The starting design was a 117-residue nanobody, set against a GerMN domain-containing protein from Intrasporangiaceae. Every structure and every change in binding described here came from computation, not measurement.

Target: MQAYLLRGDRLVRVEREVPEGSGIGPPLAALSLPLSREEVAQGLRTALPTPTDSAPLTGRLTATGVAEVDVPPGFDRLSLREQEAALAQLVFTLTADTVATAVQVVRDGRTLPMPDDTGQLLSRPLERTDFTTFAPAS

Starting design: QVQLAESGGGLVQPGGSLRLSCSASGGTSDIFYWGWYRQAPGKQRELVASILNVLDDTTNYADSVKGRFTISRDNVEKRVYLEMNNLKPEDTAVYYCNAIDDDGGYWGQGTQVTVSS

Predicted structure:
Amino acid sequence: MQAYLLRGDRLVRVEREVPEGSGIGPPLAALSLPLSREEVAQGLRTALPTPTDSAPLTGRLTATGVAEVDVPPGFDRLSLREQEAALAQLVFTLTADTVATAVQVVRDGRTLPMPDDTGQLLSRPLERTDFTTFAPAS
Amino acid sequence: QVQLAESGGGLVQPGGSLRLSCSASGGTSDIFYWGWYRQAPGKQRELVASILNVLDDTTNYADSVKGRFTISRDNVEKRVYLEMNNLKPEDTAVYYCNAIDDDGGYWGQGTQVTVSS
């Protein structure tokens, strides 16, 4: 399963050892795994919580093809730029190998407005085009 | 929808043992990840032990429990276990079961473990 980590403020695609599937369970699990020693040595990081720091990521796929993700633990304490980085990881990872086309962050079942890569709050589901400044170099 | 139920918690003296169990019902997808987490009053929920099944089982343990706790699973019965030996007062917490399948991730309601003389 492919997941997106960061090197600085740039998304980097990595392989994570989770089962293949079309639902959002595998990619959420992939983003929740701790960084490997090799990944750390390559300068990779994550803006999302890991199991050693907090509870894993949770969410569900809606009938309209939106991945609803419960607000990550500790998200509110991140700086604006780190919030944007975490959202970029979520959007790129959850829309890569699933039927999901967008991501909506929720808290207690209610949608939350989220910043795009310029800091503008969006009330609609987030898409890859909202985070193009994080996109990997071709 | 998958529902998780923990059992096996209780009061035990230091040095004692407990076995926690968690069962899953209601789902159709195979569970490929099980985790045991715990939360003491005033602290954040933390990983205790996890088991990830891709080809083989891969286990992970918090440093504080290595050598004392053992995670195992029964895929047919959709159960995960935590064998807790040589329990210490520091192990006192609510223990939560976590599971992930193709459709998402799930949490149990928790079971209290109290280690006290």

With both chains numbered sequentially, the binder's CDR3 lay at the start of a target helix. Its I100 rested on the target's G25 and A29, while its D102 touched G21 and hydrogen-bonded to the backbone of G23 and G25. F32 in CDR1 covered the target's P19, P26 and A29, and V54 in CDR2 met V18. Framework residues Y37, L47 and W107 leaned on a target loop at P51, A55 and P56.

The first round made the binder replacements F32→M and D102→T, and the variant was predicted to bind far more weakly than the starting design. No reliable pose emerged. Methionine gave up a flat ring that had lain on two target prolines, and threonine removed a carboxylate beside the target's backbone; either could have mattered.

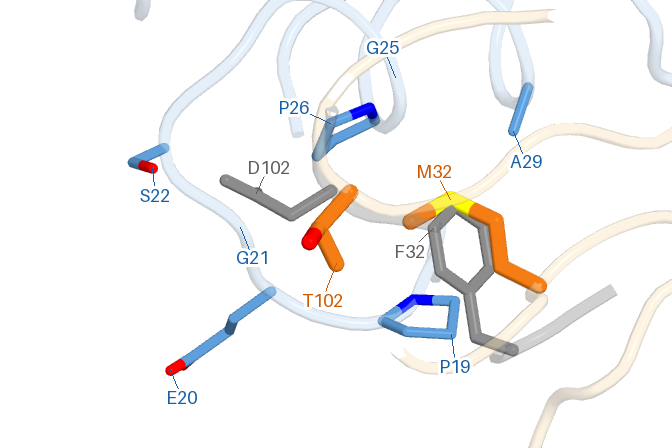
F32→M and D102→T near the target's P19, G21, G25 and P26, with old side chains gray, new ones orange and target residues blue. Each close-up shows one of several predicted models, with close polar atoms joined by dashes; the description keeps to bonds found in a majority of the models.

With I100→Y, D102→E and G104→S in place, the target was predicted to be engaged better than by the starting design. Y100 traded the isoleucine's contact with G25 for the target's L28 and P56, kept A29, and hydrogen-bonded to S32 and the backbone of L57. A ring tipped with a hydroxyl plausibly suited this nonpolar patch with polar edges. E102 lost G21 but added a bond to the target's S22 backbone, and S104 bonded to that of G59, which glycine had only brushed. The binder's F32 also gained V18, and its Y33 gained L33. The credit could not be divided, and all three replacements passed into the current lead.

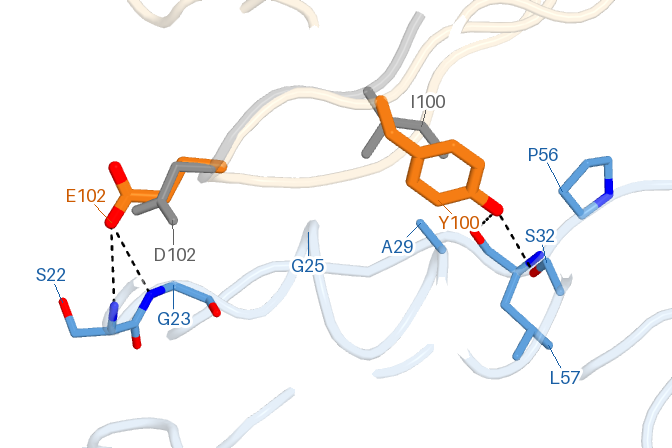
I100→Y and D102→E among the target's S22, G23, G25, A29, S32, P56 and L57.

Once D101→N and G105→M were introduced, the binder was expected to hold the target much more loosely than the current lead did. Its position became uncertain. D101 had only grazed the target's G25 and P26, and G105 its L57 and T58, so lost contacts explained little, although methionine may have crowded that loop.

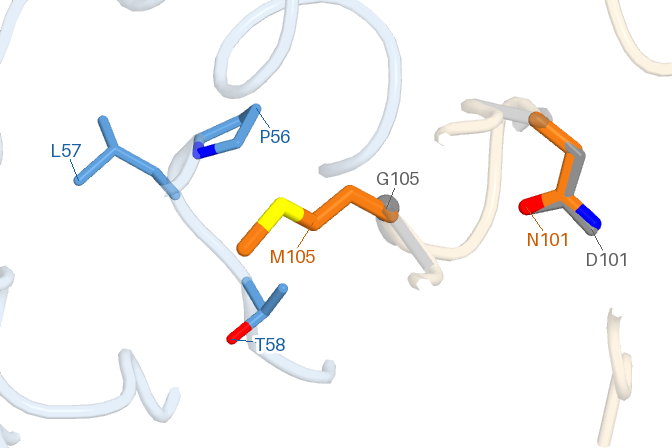
D101→N and G105→M overlaid on the earlier pose, by the target's P56, L57 and T58.

When F32→Y and S104→Y were made, the modelled interaction was severely undermined, leaving no trustworthy arrangement. F32 had nestled among the target's V18, P19, G25, P26 and A29, largely nonpolar surroundings for an added hydroxyl. Tyrosine at 104 may also have been too large to repeat serine's bond to the target's G59.

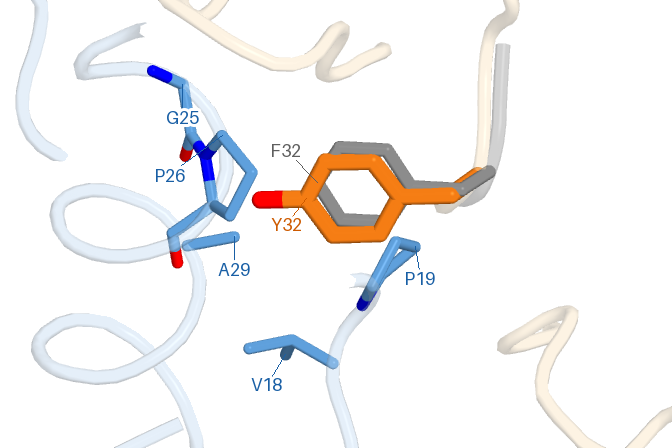
F32→Y overlaid on the earlier pose, among the target's V18, P19, P26 and A29.

The F32→I and S104→D variant, set against the current lead, was computed to bind far more weakly. It could not be placed with confidence. Branched isoleucine might have covered the target's prolines less fully than a ring, and aspartate could not donate a hydrogen bond as serine could.

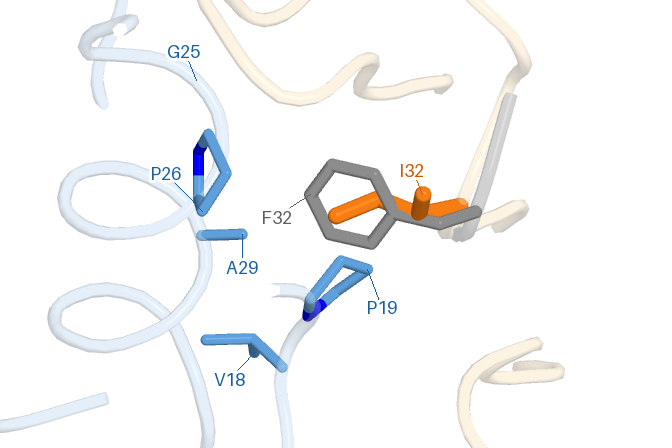
F32→I overlaid on the earlier pose, facing the target's P19, P26 and A29.

With Y33→V, L52→H and D103→Y, predicted engagement was much worse than for the current lead, and no dependable complex resulted. Valine may have fallen short of the target's L33, on which Y33 had rested. The other two positions had been peripheral, the binder's L52 near E17 and V18 and its D103 near I24, G25 and G59.

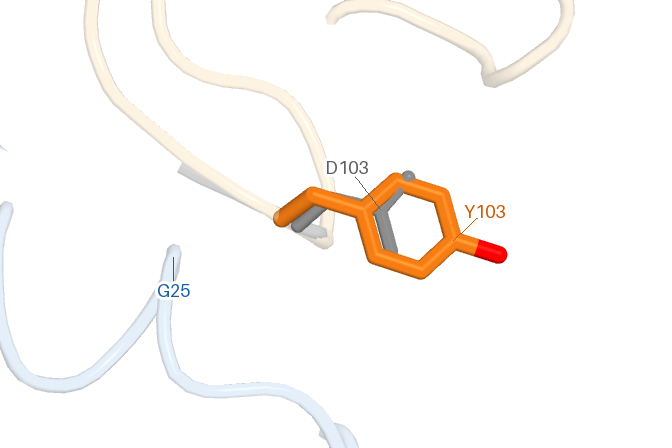
D103→Y beside the target's G25.

Once Y100→V and S104→T were installed, the binder was predicted to grip far more loosely, with its orientation unresolved. Valine had neither the reach nor the hydroxyl with which Y100 had linked the target's S32 and L57. Threonine kept a hydroxyl at 104, though its extra methyl was not tested alone.

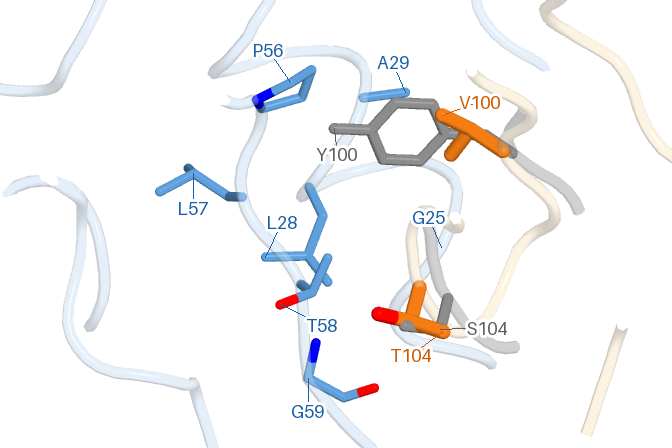
Y100→V and S104→T overlaid on the earlier pose, near the target's L28, A29, P56 and G59.

The replacements N98→S, Y100→S and E102→D greatly weakened the computed interaction, and no convincing pose remained. N98 had lain against the target's P56. Aspartate at 102 had already bonded to the target in the starting design, so suspicion fell more on serine at 100, which offered a hydroxyl without the ring that had covered L28, A29 and P56.

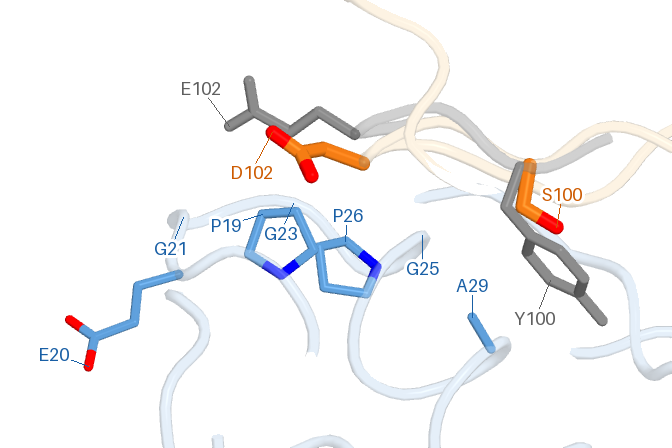
Y100→S and E102→D overlaid on the earlier pose, by the target's G21, G23, G25 and A29.

Compared with the current lead, the variant carrying F32→L, D101→M and G105→F was predicted to be a far weaker binder. Its placement was unreliable. Leucine kept position 32 nonpolar but lost the flat face, while phenylalanine put a ring where glycine had skirted the target's L57 and T58. Neither could be separated from the lost charge at 101.

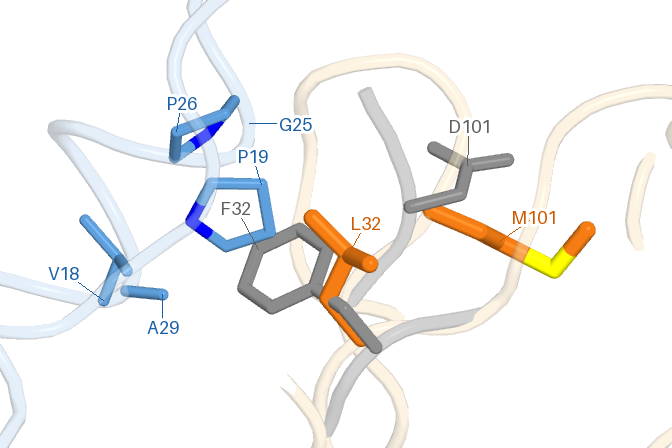
F32→L and D101→M overlaid on the earlier pose, near the target's V18, P19, G25 and P26.

With N98→G and D103→L in place, the target was expected to be engaged far better than by the current lead. Direct contacts did not explain this: G98 barely reached the target's P56, and L103 skimmed I24, G25 and G59 just as aspartate had. Elsewhere, however, the binder's G105 gained a backbone-to-backbone hydrogen bond with L57, and its Y100 now pressed against S32. Removing a side chain and a charge perhaps let CDR3 settle closer. The pair was carried forward into the current lead.

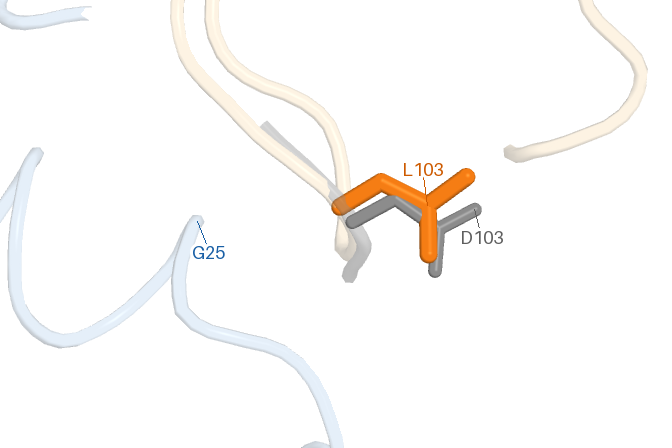
D103→L next to the target's G25.

Once Y100→L and S104→N were made, the binder was computed to hold much more loosely than this new lead, without a credible pose. Leucine could offer nonpolar surface but not tyrosine's bonds to the target's S32 and L57. Asparagine, though polar, may have been too long for serine's link to G59.

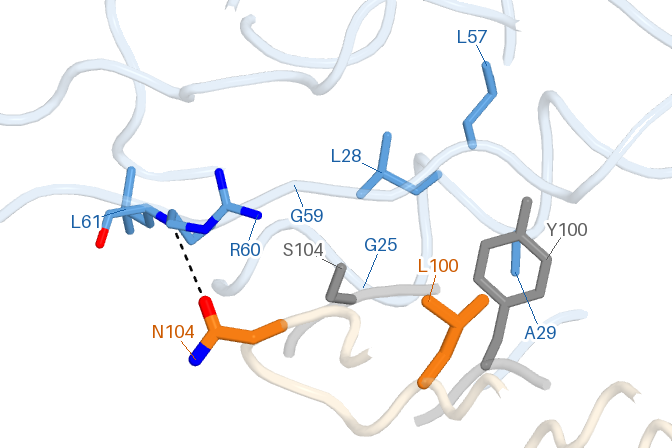
Y100→L and S104→N near the target's L28, A29, L57 and G59.

After D101→Y and L103→F, the predicted interaction was badly undermined and its geometry uncertain. Both old side chains had merely brushed the target's helix around G25. Two new rings may have crowded it or reshaped CDR3, but the contacts gave no clear answer.

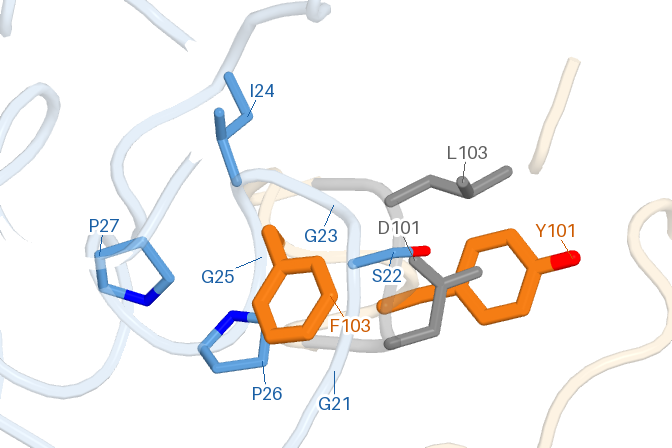
D101→Y and L103→F overlaid on the earlier pose, along the target's G23, I24, G25 and P26.

The F32→Y and D101→K variant was modelled as binding far more weakly than the current lead, and had no well-defined position. It again brought a hydroxyl toward the target's nonpolar V18, P19 and P26, this time alongside a charge reversal in CDR3.

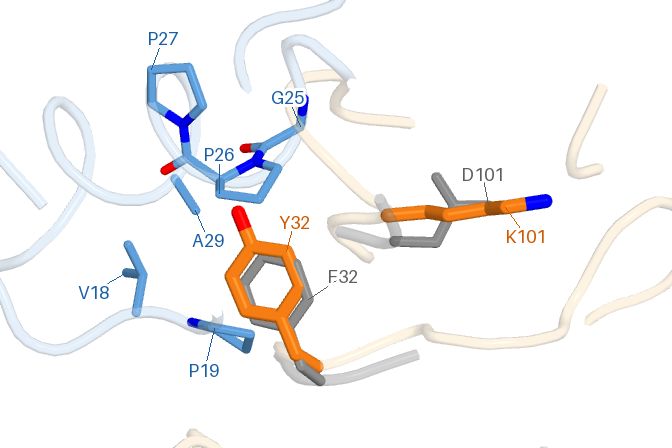
F32→Y and D101→K overlaid on the earlier pose, by the target's V18, P19, G25 and P26.

With E102→Y and G105→R, the target was predicted to be engaged much less well, and the partners found no assured fit. E102 had bonded to the target's backbone at S22 and G25, and G105 to that of L57. Bulky side chains might have prevented such close approaches.

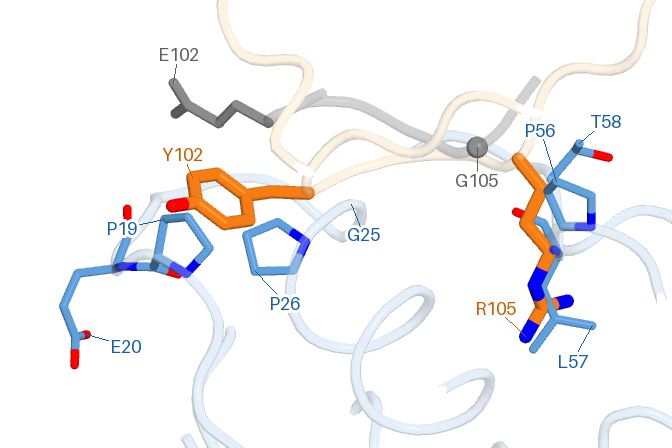
E102→Y and G105→R overlaid on the earlier pose, near the target's G25, P26, L57 and T58.

Once Y33→R and L52→K were introduced, the binder was expected to attach far more loosely, and its pose was in doubt. Y33 had rested on the target's L33, while L52 had grazed both L33 and E17. Two positive charges plausibly suited that leucine poorly, despite the nearby glutamate.

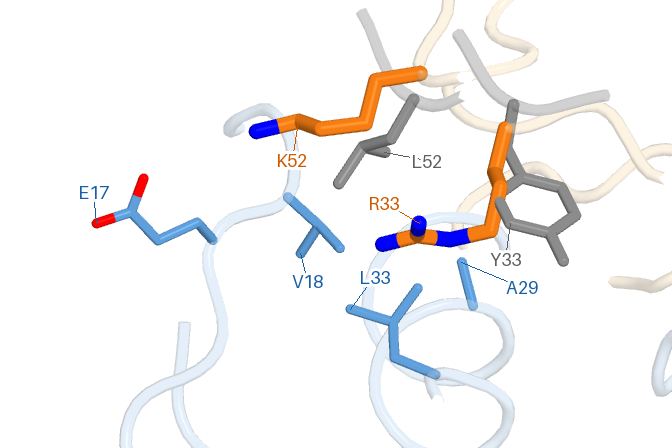
Y33→R and L52→K overlaid on the earlier pose, by the target's E17, V18 and L33.

Making Y100→M and D101→S sharply weakened the modelled interaction, again leaving no reliable complex. Methionine had length but lacked the ring and hydroxyl that had engaged the target's L28, S32, P56 and L57. The change at 101 may also have contributed.

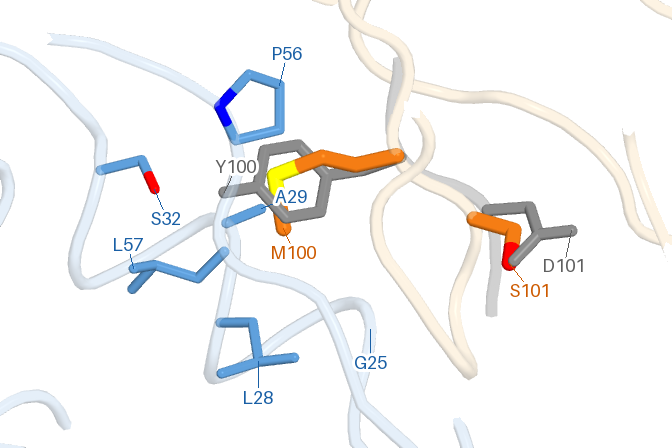
Y100→M and D101→S overlaid on the earlier pose, among the target's L28, A29, S32, P56 and L57.

The best design therefore carried N98→G, I100→Y, D102→E, D103→L and G104→S, and was predicted to bind far better than the start, with a confidently modelled interface.

Final design: QVQLAESGGGLVQPGGSLRLSCSASGGTSDIFYWGWYRQAPGKQRELVASILNVLDDTTNYADSVKGRFTISRDNVEKRVYLEMNNLKPEDTAVYYCGAYDELSGYWGQGTQVTVSS

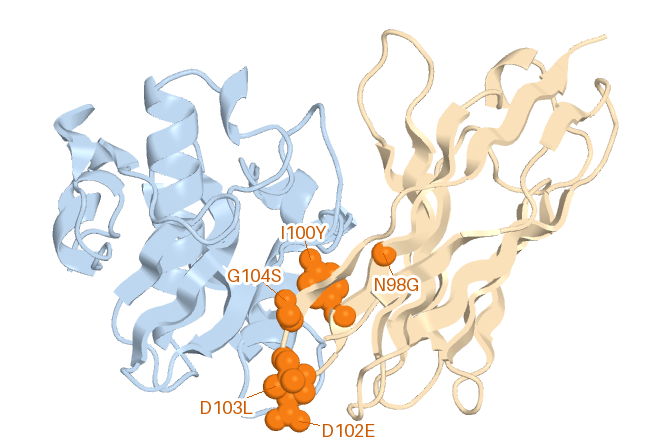
The whole final complex, with the target pale blue, the binder pale orange and side chains that differ from the start as orange spheres.

For this target, the predictions favored tyrosine at binder position 100, bridging the target's helix at L28, A29 and S32 and its loop at P56 and L57. They favored phenylalanine at 32 over the target's prolines and tyrosine at 33 against its L33. The binder's E102, small S104 and unencumbered G105 supplied hydrogen bonds to exposed target backbone, supported by glycine at 98 and leucine at 103. Its framework completed the interface, with Y37 and W107 on the target's P56, Q44 on T52, and R45 salt-bridged to D53.

The predictions disfavored variants that replaced F32, Y33 or Y100, enlarged 104 or 105, or altered the lightly engaged D101. Because replacements always came in groups, these were cautions about combinations rather than verdicts on single residues.